# Side-chain choices in an antibody against Rvan_1633

Target, the Rhodomicrobium UPF0102 protein Rvan_1633: MIAASRARNAPNSYKIGVAAETRAKLLLEAKSYRILAERYKTKGGEIDLVAQRGDHLAFVEVKCRRTQEEAAYAVLPRQQARIATAAEVFLGEHAGLSHESASFDVILVSPTQGLSHIEQAFLA

Starting antibody Fv: VH: QVQLVQSGAEVKKPGSSVKVSCKASGYTYPLTKFSWVRQAPGQGLEYLGYIFLKSGWINYNDKFKGRVTITADKSTSTAYMELSSLRSEDTAVYYCARMQGGPYGPSKLVWGQGTMVTVSS VL: DVVMTQSPLSLPVTLGQPASISCRSSQSLLDYNGFNVFYWFQQRPGQSPRRLIYKASDLDSGVPDRFSGSGSGTDFTLKISRVEAEDVGVYYCMQTQHLPPTFGQGTKLEIK

A model of the two together, with the target as the first chain:
Amino acid sequence: MIAASRARNAPNSYKIGVAAETRAKLLLEAKSYRILAERYKTKGGEIDLVAQRGDHLAFVEVKCRRTQEEAAYAVLPRQQARIATAAEVFLGEHAGLSHESASFDVILVSPTQGLSHIEQAFLA
Amino acid sequence: QVQLVQSGAEVKKPGSSVKVSCKASGYTYPLTKFSWVRQAPGQGLEYLGYIFLKSGWINYNDKFKGRVTITADKSTSTAYMELSSLRSEDTAVYYCARMQGGPYGPSKLVWGQGTMVTVSS
Amino acid sequence: DVVMTQSPLSLPVTLGQPASISCRSSQSLLDYNGFNVFYWFQQRPGQSPRRLIYKASDLDSGVPDRFSGSGSGTDFTLKISRVEAEDVGVYYCMQTQHLPPTFGQGTKLEIK
Repeated sequence: MIAASRARNAPNSYKIGVAAETRAKLLLEAKSYRILAERYKTKGGEIDLVAQRGDHLAFVEVKCRRTQEEAAYAVLPRQQARIATAAEVFLGEHAGLSHESASFDVILVSPTQGLSHIEQAFLA
Repeated sequence: QVQLVQSGAEVKKPGSSVKVSCKASGYTYPLTKFSWVRQAPGQGLEYLGYIFLKSGWINYNDKFKGRVTITADKSTSTAYMELSSLRSEDTAVYYCARMQGGPYGPSKLVWGQGTMVTVSS
Repeated sequence: DVVMTQSPLSLPVTLGQPASISCRSSQSLLDYNGFNVFYWFQQRPGQSPRRLIYKASDLDSGVPDRFSGSGSGTDFTLKISRVEAEDVGVYYCMQTQHLPPTFGQGTKLEIK
């Protein structure tokens, strides 16, 4: 394992991830969502975006994938559990936040083909 | 079609403990909490606490000075409320409640049937 | 803790007449989206509580439209336009904007 290869990939992956999350945020705002949190971290997991539209909360995972990987929008069971755990912590820390429904969404970000918002991508 | 079924009524002596269970059956929406509320005879509603199943996040009403313990079993979708050092004023119906609904439909708050706990010597 | 004060505590009403119940909180119940984190519950004799209204004014599913809620911040009102026999019971206001969640004392609605 060479350090130069690891370093080269790490900075690029971070910048691509930040850019993808920014694009996903703009998509949600265009759909009248208000962004409540970005990169919400807990001991049990992390949520890329937390957004609300009216009475609905969306806990969003942002995935940077090519479109031929449509099945890749599936979030692995372990990651689903981590996102759901973090969502519970978010709700506990924001007890005054009114909501009547919530979903776990995925936003797919493609460098060449734009964004897809998969509502209710999984039930944790 | 979610139902909350609570354990049966109990008669307890002062100084003892009671543990009430609340089992959710049917489809349950994730990210809901099991909330516990009690009502003494002829009195209003009083909040005890809640728990989230996956994270274990808990909120307690400090008025019970640590006498209440809320736990959950994720594998059975069951929450428990234990009240220790029972006093006669703890005589009440104990309710659990959970939010029911789909991710894109209106939510509905679901209550268990209540568990009467009588504390008498 | 946020104190929720209901008025009146006892409300005898003639069938078919309107009824009004008020609830005052010791703190504002507005969240940062401008929504009131405030609820009305009904408890019929011998039954578990039932949510009637959320966000101060939104009717829960299956609640008759003769019920309405109004108010904002610290002052809230539940109205029944025409009281029916099935409306007998105790009505509670509740807030969850501030921990711990708290209830009003209850208003017992009775038919004269």

The site includes a target helix carrying Glu88, a hydrophobic patch formed by Phe59, Ala87, Leu91 and Phe104, and a loop from Ala95 to Glu100. Binder residues are marked heavy or light, all others belong to the target, and numbering is sequential along each chain.

All structures and outcomes here come from computation, not experiment. Each variant is made from and compared with the current lead, initially the starting Fv.

## The hydrophobic patch and the helix

Problem: Heavy Leu31 rests against Phe59, Ala87 and Phe104. Does changing heavy leucine 31 to arginine leave predicted binding better or worse?

Solution: Far worse. The variant cannot be placed reliably on the target, probably because a long, charged side chain suits this nonpolar patch poorly.

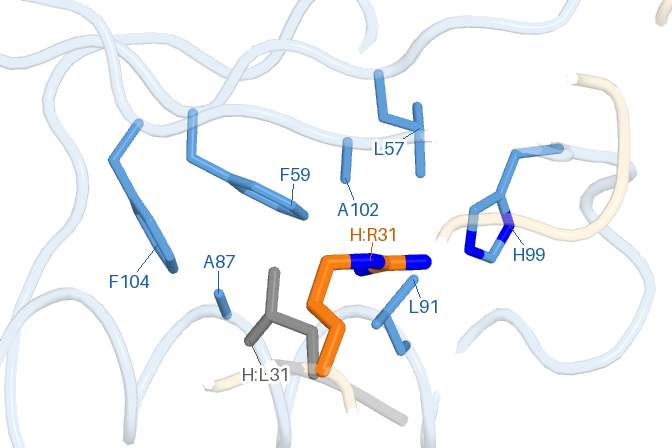
Heavy leucine 31 to arginine is overlaid on the earlier pose near Phe59, Ala87 and Phe104, with the old side chain gray, the new orange and target residues blue. Each close-up shows one of several predicted models, with close polar atoms joined by dashes; a bond that most other predictions lack is treated as absent in the text.

Problem: Heavy Phe52 lies against Glu88 and Leu91, and light Gln97 against Gly96. In which direction do heavy phenylalanine 52 to tyrosine and light glutamine 97 to arginine push predicted binding?

Solution: Upward, and this variant becomes the current lead. Both positions keep their partners, while light Val37 gains contact with Ser98. These contacts do not reveal which substitution helps.

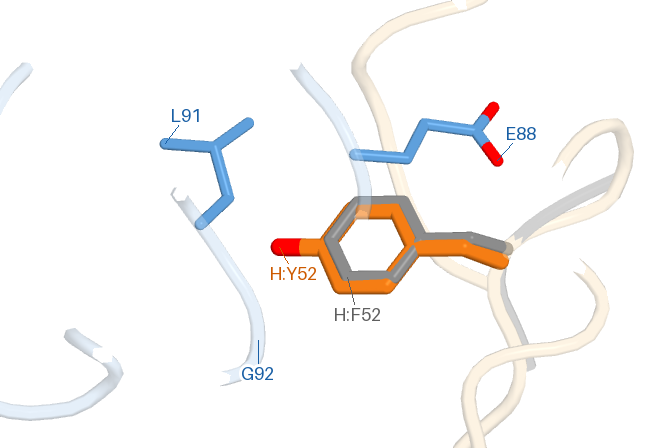
Heavy phenylalanine 52 to tyrosine appears beside Glu88, Leu91 and Gly92.

Problem: Heavy Leu31 now touches all four patch residues, while heavy Gly102 grazes Ser101. Determine whether predicted binding rises after heavy leucine 31 to valine and heavy glycine 102 to aspartate.

Solution: No, it falls steeply. Heavy Val31 reaches only Leu91, and heavy Asp102 still just grazes Ser101. Valine seems too short for the patch, although replacing a flexible glycine with a charged residue may also cost.

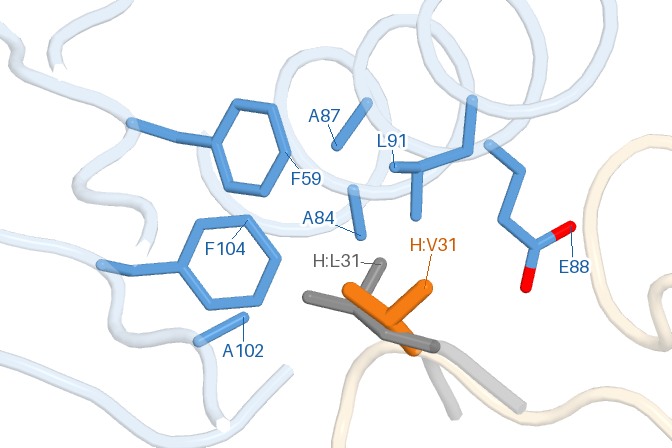
Heavy leucine 31 to valine appears with Phe59, Ala87, Leu91 and Phe104.

Problem: Heavy Tyr52 covers Glu88 and Leu91. Is modelled binding gained or reduced with heavy tyrosine 52 to histidine?

Solution: Greatly reduced, and no dependable pose emerges. The smaller, more polar ring probably covers this helix face less well than tyrosine or phenylalanine.

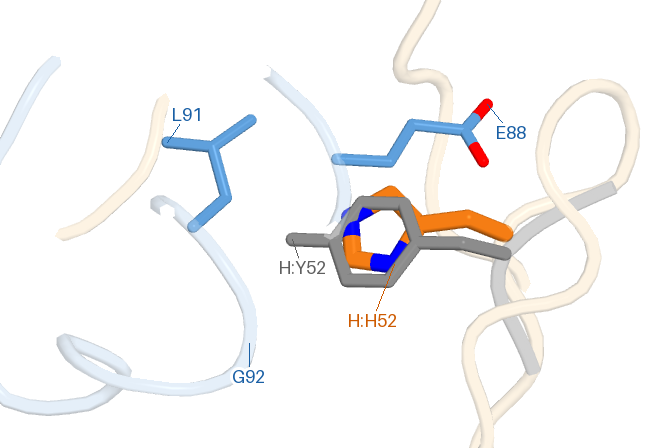
Heavy tyrosine 52 to histidine is overlaid on the earlier pose beside Glu88, Leu91 and Gly92.

## The heavy-chain loops

Problem: Heavy Ser55 hydrogen-bonds to Glu88 through both backbone and side chain. Heavy Pro103 touches Ser103 and Gln120, and its backbone bonds to His56 and Ser101. What would you anticipate from heavy serine 55 to asparagine with heavy proline 103 to serine?

Solution: A predicted decline, with a different pose. Heavy Asn55 only brushes Ala124, while heavy Ser103 touches His56 and bonds to Arg53 through its own backbone. Losing either the Glu88 bonds or proline's stiffness could be responsible.

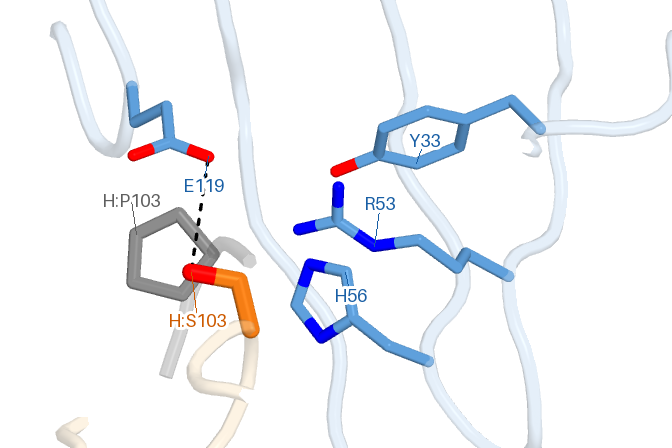
Heavy proline 103 to serine appears near Arg53 and His56, with the old binder overlaid on the new pose.

Problem: Heavy Leu31 fills the patch, and heavy Lys54 touches Ala84, Glu88 and Ala124, its backbone bonding to Glu88. Is predicted binding better or worse after heavy leucine 31 to tyrosine and heavy lysine 54 to aspartate?

Solution: Worse. Heavy Tyr31 meets Glu88 and Leu91 and hydrogen-bonds to His99, leaving the rest of the patch. Heavy Asp54 keeps the backbone bond but sets a negative charge beside Glu88, and heavy Tyr29 loses its bond to Ala102. Poor fit and repulsion may both contribute.

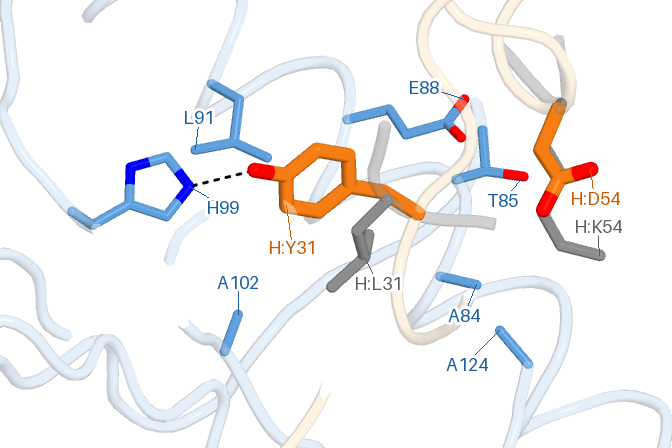
Heavy leucine 31 to tyrosine and heavy lysine 54 to aspartate appear with Glu88, Leu91 and His99.

Problem: Heavy Tyr29 hydrogen-bonds to the Ala102 backbone, and heavy Ser55 to Glu88. Which way do heavy tyrosine 29 to isoleucine and heavy serine 55 to valine push computed binding?

Solution: Downward. Heavy Ile29 has no lasting contact, and heavy Val55 merely skims Phe104 and Ala124. The pose shifts, with heavy Leu31 trading Phe59, Ala87 and Leu91 for Ala102. One or both lost hydroxyls probably help position the binder.

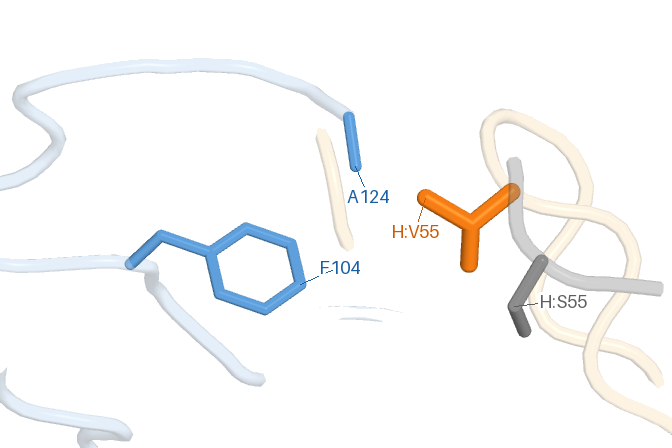
Heavy serine 55 to valine appears near Phe104 and Ala124, with the old binder overlaid on the new pose.

Problem: Heavy Leu31 occupies the patch, while heavy Gly105 brushes Ser101. Is predicted binding gained or reduced with heavy leucine 31 to isoleucine and heavy glycine 105 to histidine?

Solution: Neither; it is about equal, so the current lead stays. Heavy Ile31 keeps all four patch contacts, and heavy His105 finds no steady partner. The patch apparently accepts another aliphatic side chain of leucine's size.

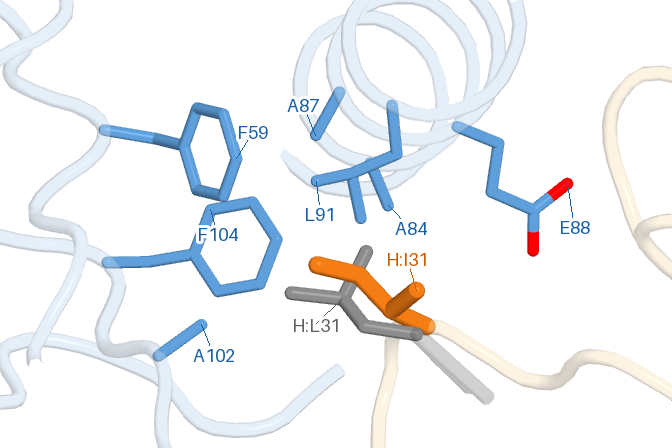
Heavy leucine 31 to isoleucine appears with Phe59, Ala87, Leu91 and Phe104.

Problem: Heavy Leu31 sits in the patch and heavy Ser55 holds Glu88. What would you anticipate from heavy leucine 31 to tyrosine with heavy serine 55 to aspartate?

Solution: A large predicted decline, without a trustworthy pose. Tyrosine may crowd the patch and aspartate may repel Glu88, but their effects cannot be separated.

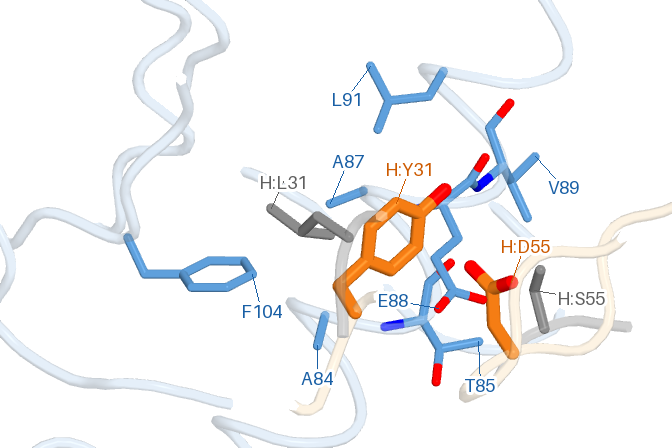
Heavy leucine 31 to tyrosine and heavy serine 55 to aspartate are overlaid on the earlier pose near Glu88, Leu91 and Phe104.

## CDR-H2 and the light-chain loops

Problem: Heavy Trp57 lies over Val89, Gly92 and Glu93, and light Tyr32 over Arg34 and Leu36. Do heavy tryptophan 57 to tyrosine and light tyrosine 32 to isoleucine leave predicted binding better or worse?

Solution: Better, and both substitutions join the current lead. Heavy Tyr57 keeps those helix contacts and adds a hydrogen bond to the Gly92 backbone, while light Ile32 moves to Leu97. Either the new bond or the nonpolar pairing could explain the gain.

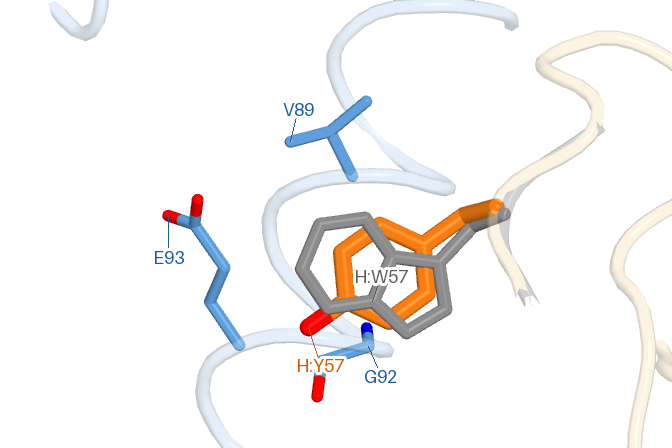
Heavy tryptophan 57 to tyrosine appears beside Val89, Gly92 and Glu93.

Problem: Heavy Tyr52 contacts Glu88 and Leu91, and light Thr96 grazes Ala95 and Gly96. In which direction do heavy tyrosine 52 to phenylalanine and light threonine 96 to valine push modelled binding?

Solution: Downward, though the unchanged contacts do not explain why. Both comparisons of these rings point toward tyrosine at heavy 52, but each includes a second substitution.

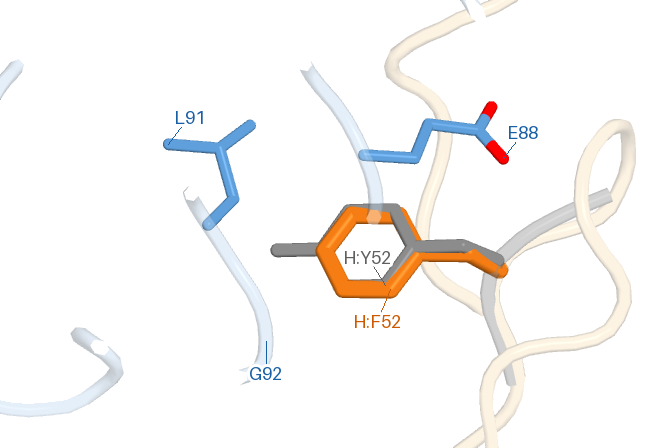
Heavy tyrosine 52 to phenylalanine appears beside Glu88, Leu91 and Gly92.

Problem: Heavy Ser55 touches Thr85 and bonds to Glu88, which heavy Gly56 brushes. Determine whether predicted binding rises after heavy serine 55 to arginine and heavy glycine 56 to serine.

Solution: No, it falls sharply. Heavy Arg55 scarcely reaches Glu88, heavy Ser56 has no stable contact, and heavy Lys54 and heavy Tyr57 lose some helix packing. This turn seems to need small residues more than a charge opposite to Glu88.

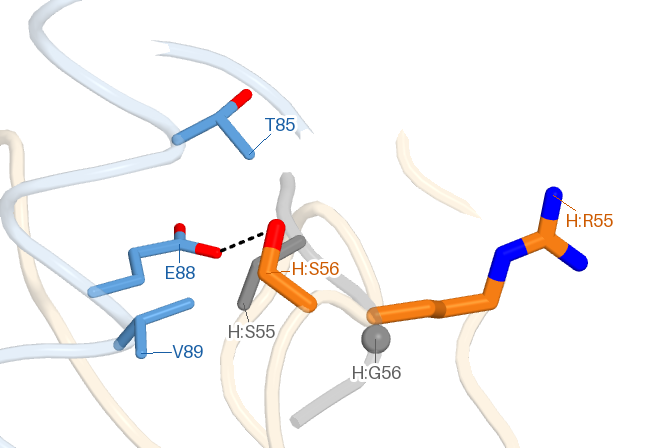
Heavy serine 55 to arginine and heavy glycine 56 to serine appear near Thr85, Glu88 and Val89, with the old binder overlaid on the new pose.

## The target loop around Glu100

Problem: Heavy Gly101 makes no persistent contact with the target. Is computed binding gained or reduced with heavy glycine 101 to leucine?

Solution: Gained, making this the current lead. Heavy Leu101 nestles against Leu91, His99, Glu100 and Ala102. Filling that space apparently outweighs losses that include the salt bridge between light Arg51 and Glu100.

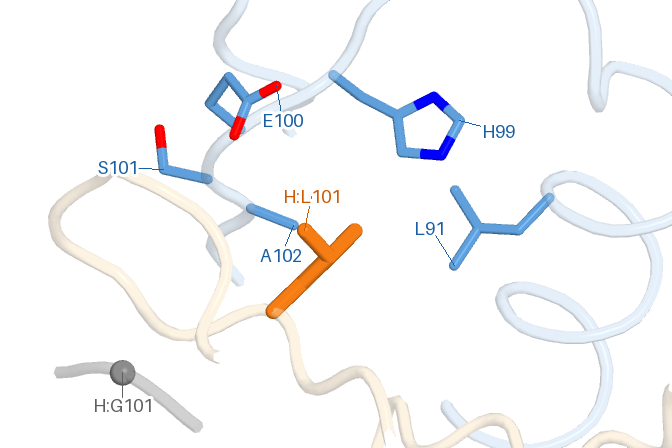
Heavy glycine 101 to leucine appears near Leu91, His99, Glu100 and Ala102, with the old binder overlaid on the new pose.

Problem: Light Asp31 touches Leu97 and bonds to the Ser98 backbone, while light Tyr54, in the framework, leans on Glu100. What would you anticipate from light aspartate 31 to serine with light tyrosine 54 to arginine?

Solution: Essentially no predicted change, so neither is kept. Light Ser31 bonds to the Gly96 and Ser98 backbones, and light Arg54 forms a salt bridge with Glu100. However, heavy Ser107 loses a bond to Glu100, and light Asn33 its bonds to Arg34 and Gln52, so gains and losses may cancel.

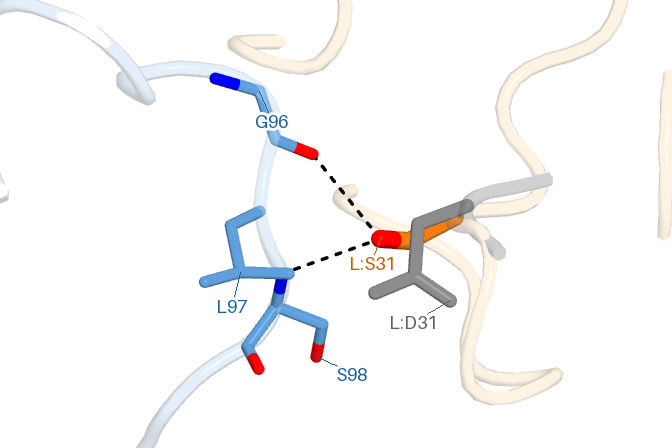
Light aspartate 31 to serine appears beside Gly96, Leu97 and Ser98.

## The whole interface

The best design carries heavy Tyr52, Tyr57 and Leu101 with light Ile32 and Arg97. It is predicted to bind far better than the start, through a confidently modelled interface.

Its sequence: VH: QVQLVQSGAEVKKPGSSVKVSCKASGYTYPLTKFSWVRQAPGQGLEYLGYIYLKSGYINYNDKFKGRVTITADKSTSTAYMELSSLRSEDTAVYYCARMQLGPYGPSKLVWGQGTMVTVSS VL: DVVMTQSPLSLPVTLGQPASISCRSSQSLLDINGFNVFYWFQQRPGQSPRRLIYKASDLDSGVPDRFSGSGSGTDFTLKISRVEAEDVGVYYCMQTRHLPPTFGQGTKLEIK

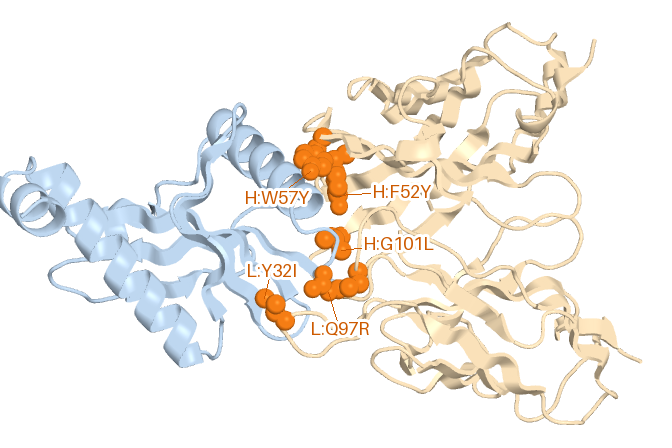
The whole complex shows the target in pale blue, the binder in pale orange and side chains that differ from the start as orange spheres.

The predictions favor a medium-sized aliphatic side chain, leucine or isoleucine, at heavy 31 for the hydrophobic patch, and leucine at heavy 101 beside Leu91. Along the helix, they favor a small hydrogen-bonding serine at heavy 55 for Glu88, and tyrosines at heavy 52 and 57. Those tyrosines are supported in combination with light Arg97 and light Ile32, which meet Gly96 and Leu97 respectively.

They disfavor arginine at heavy 31 and histidine at heavy 52. Paired substitutions also argue, less directly, against valine or tyrosine at heavy 31, replacing heavy Ser55, and placing negative charge next to Glu88.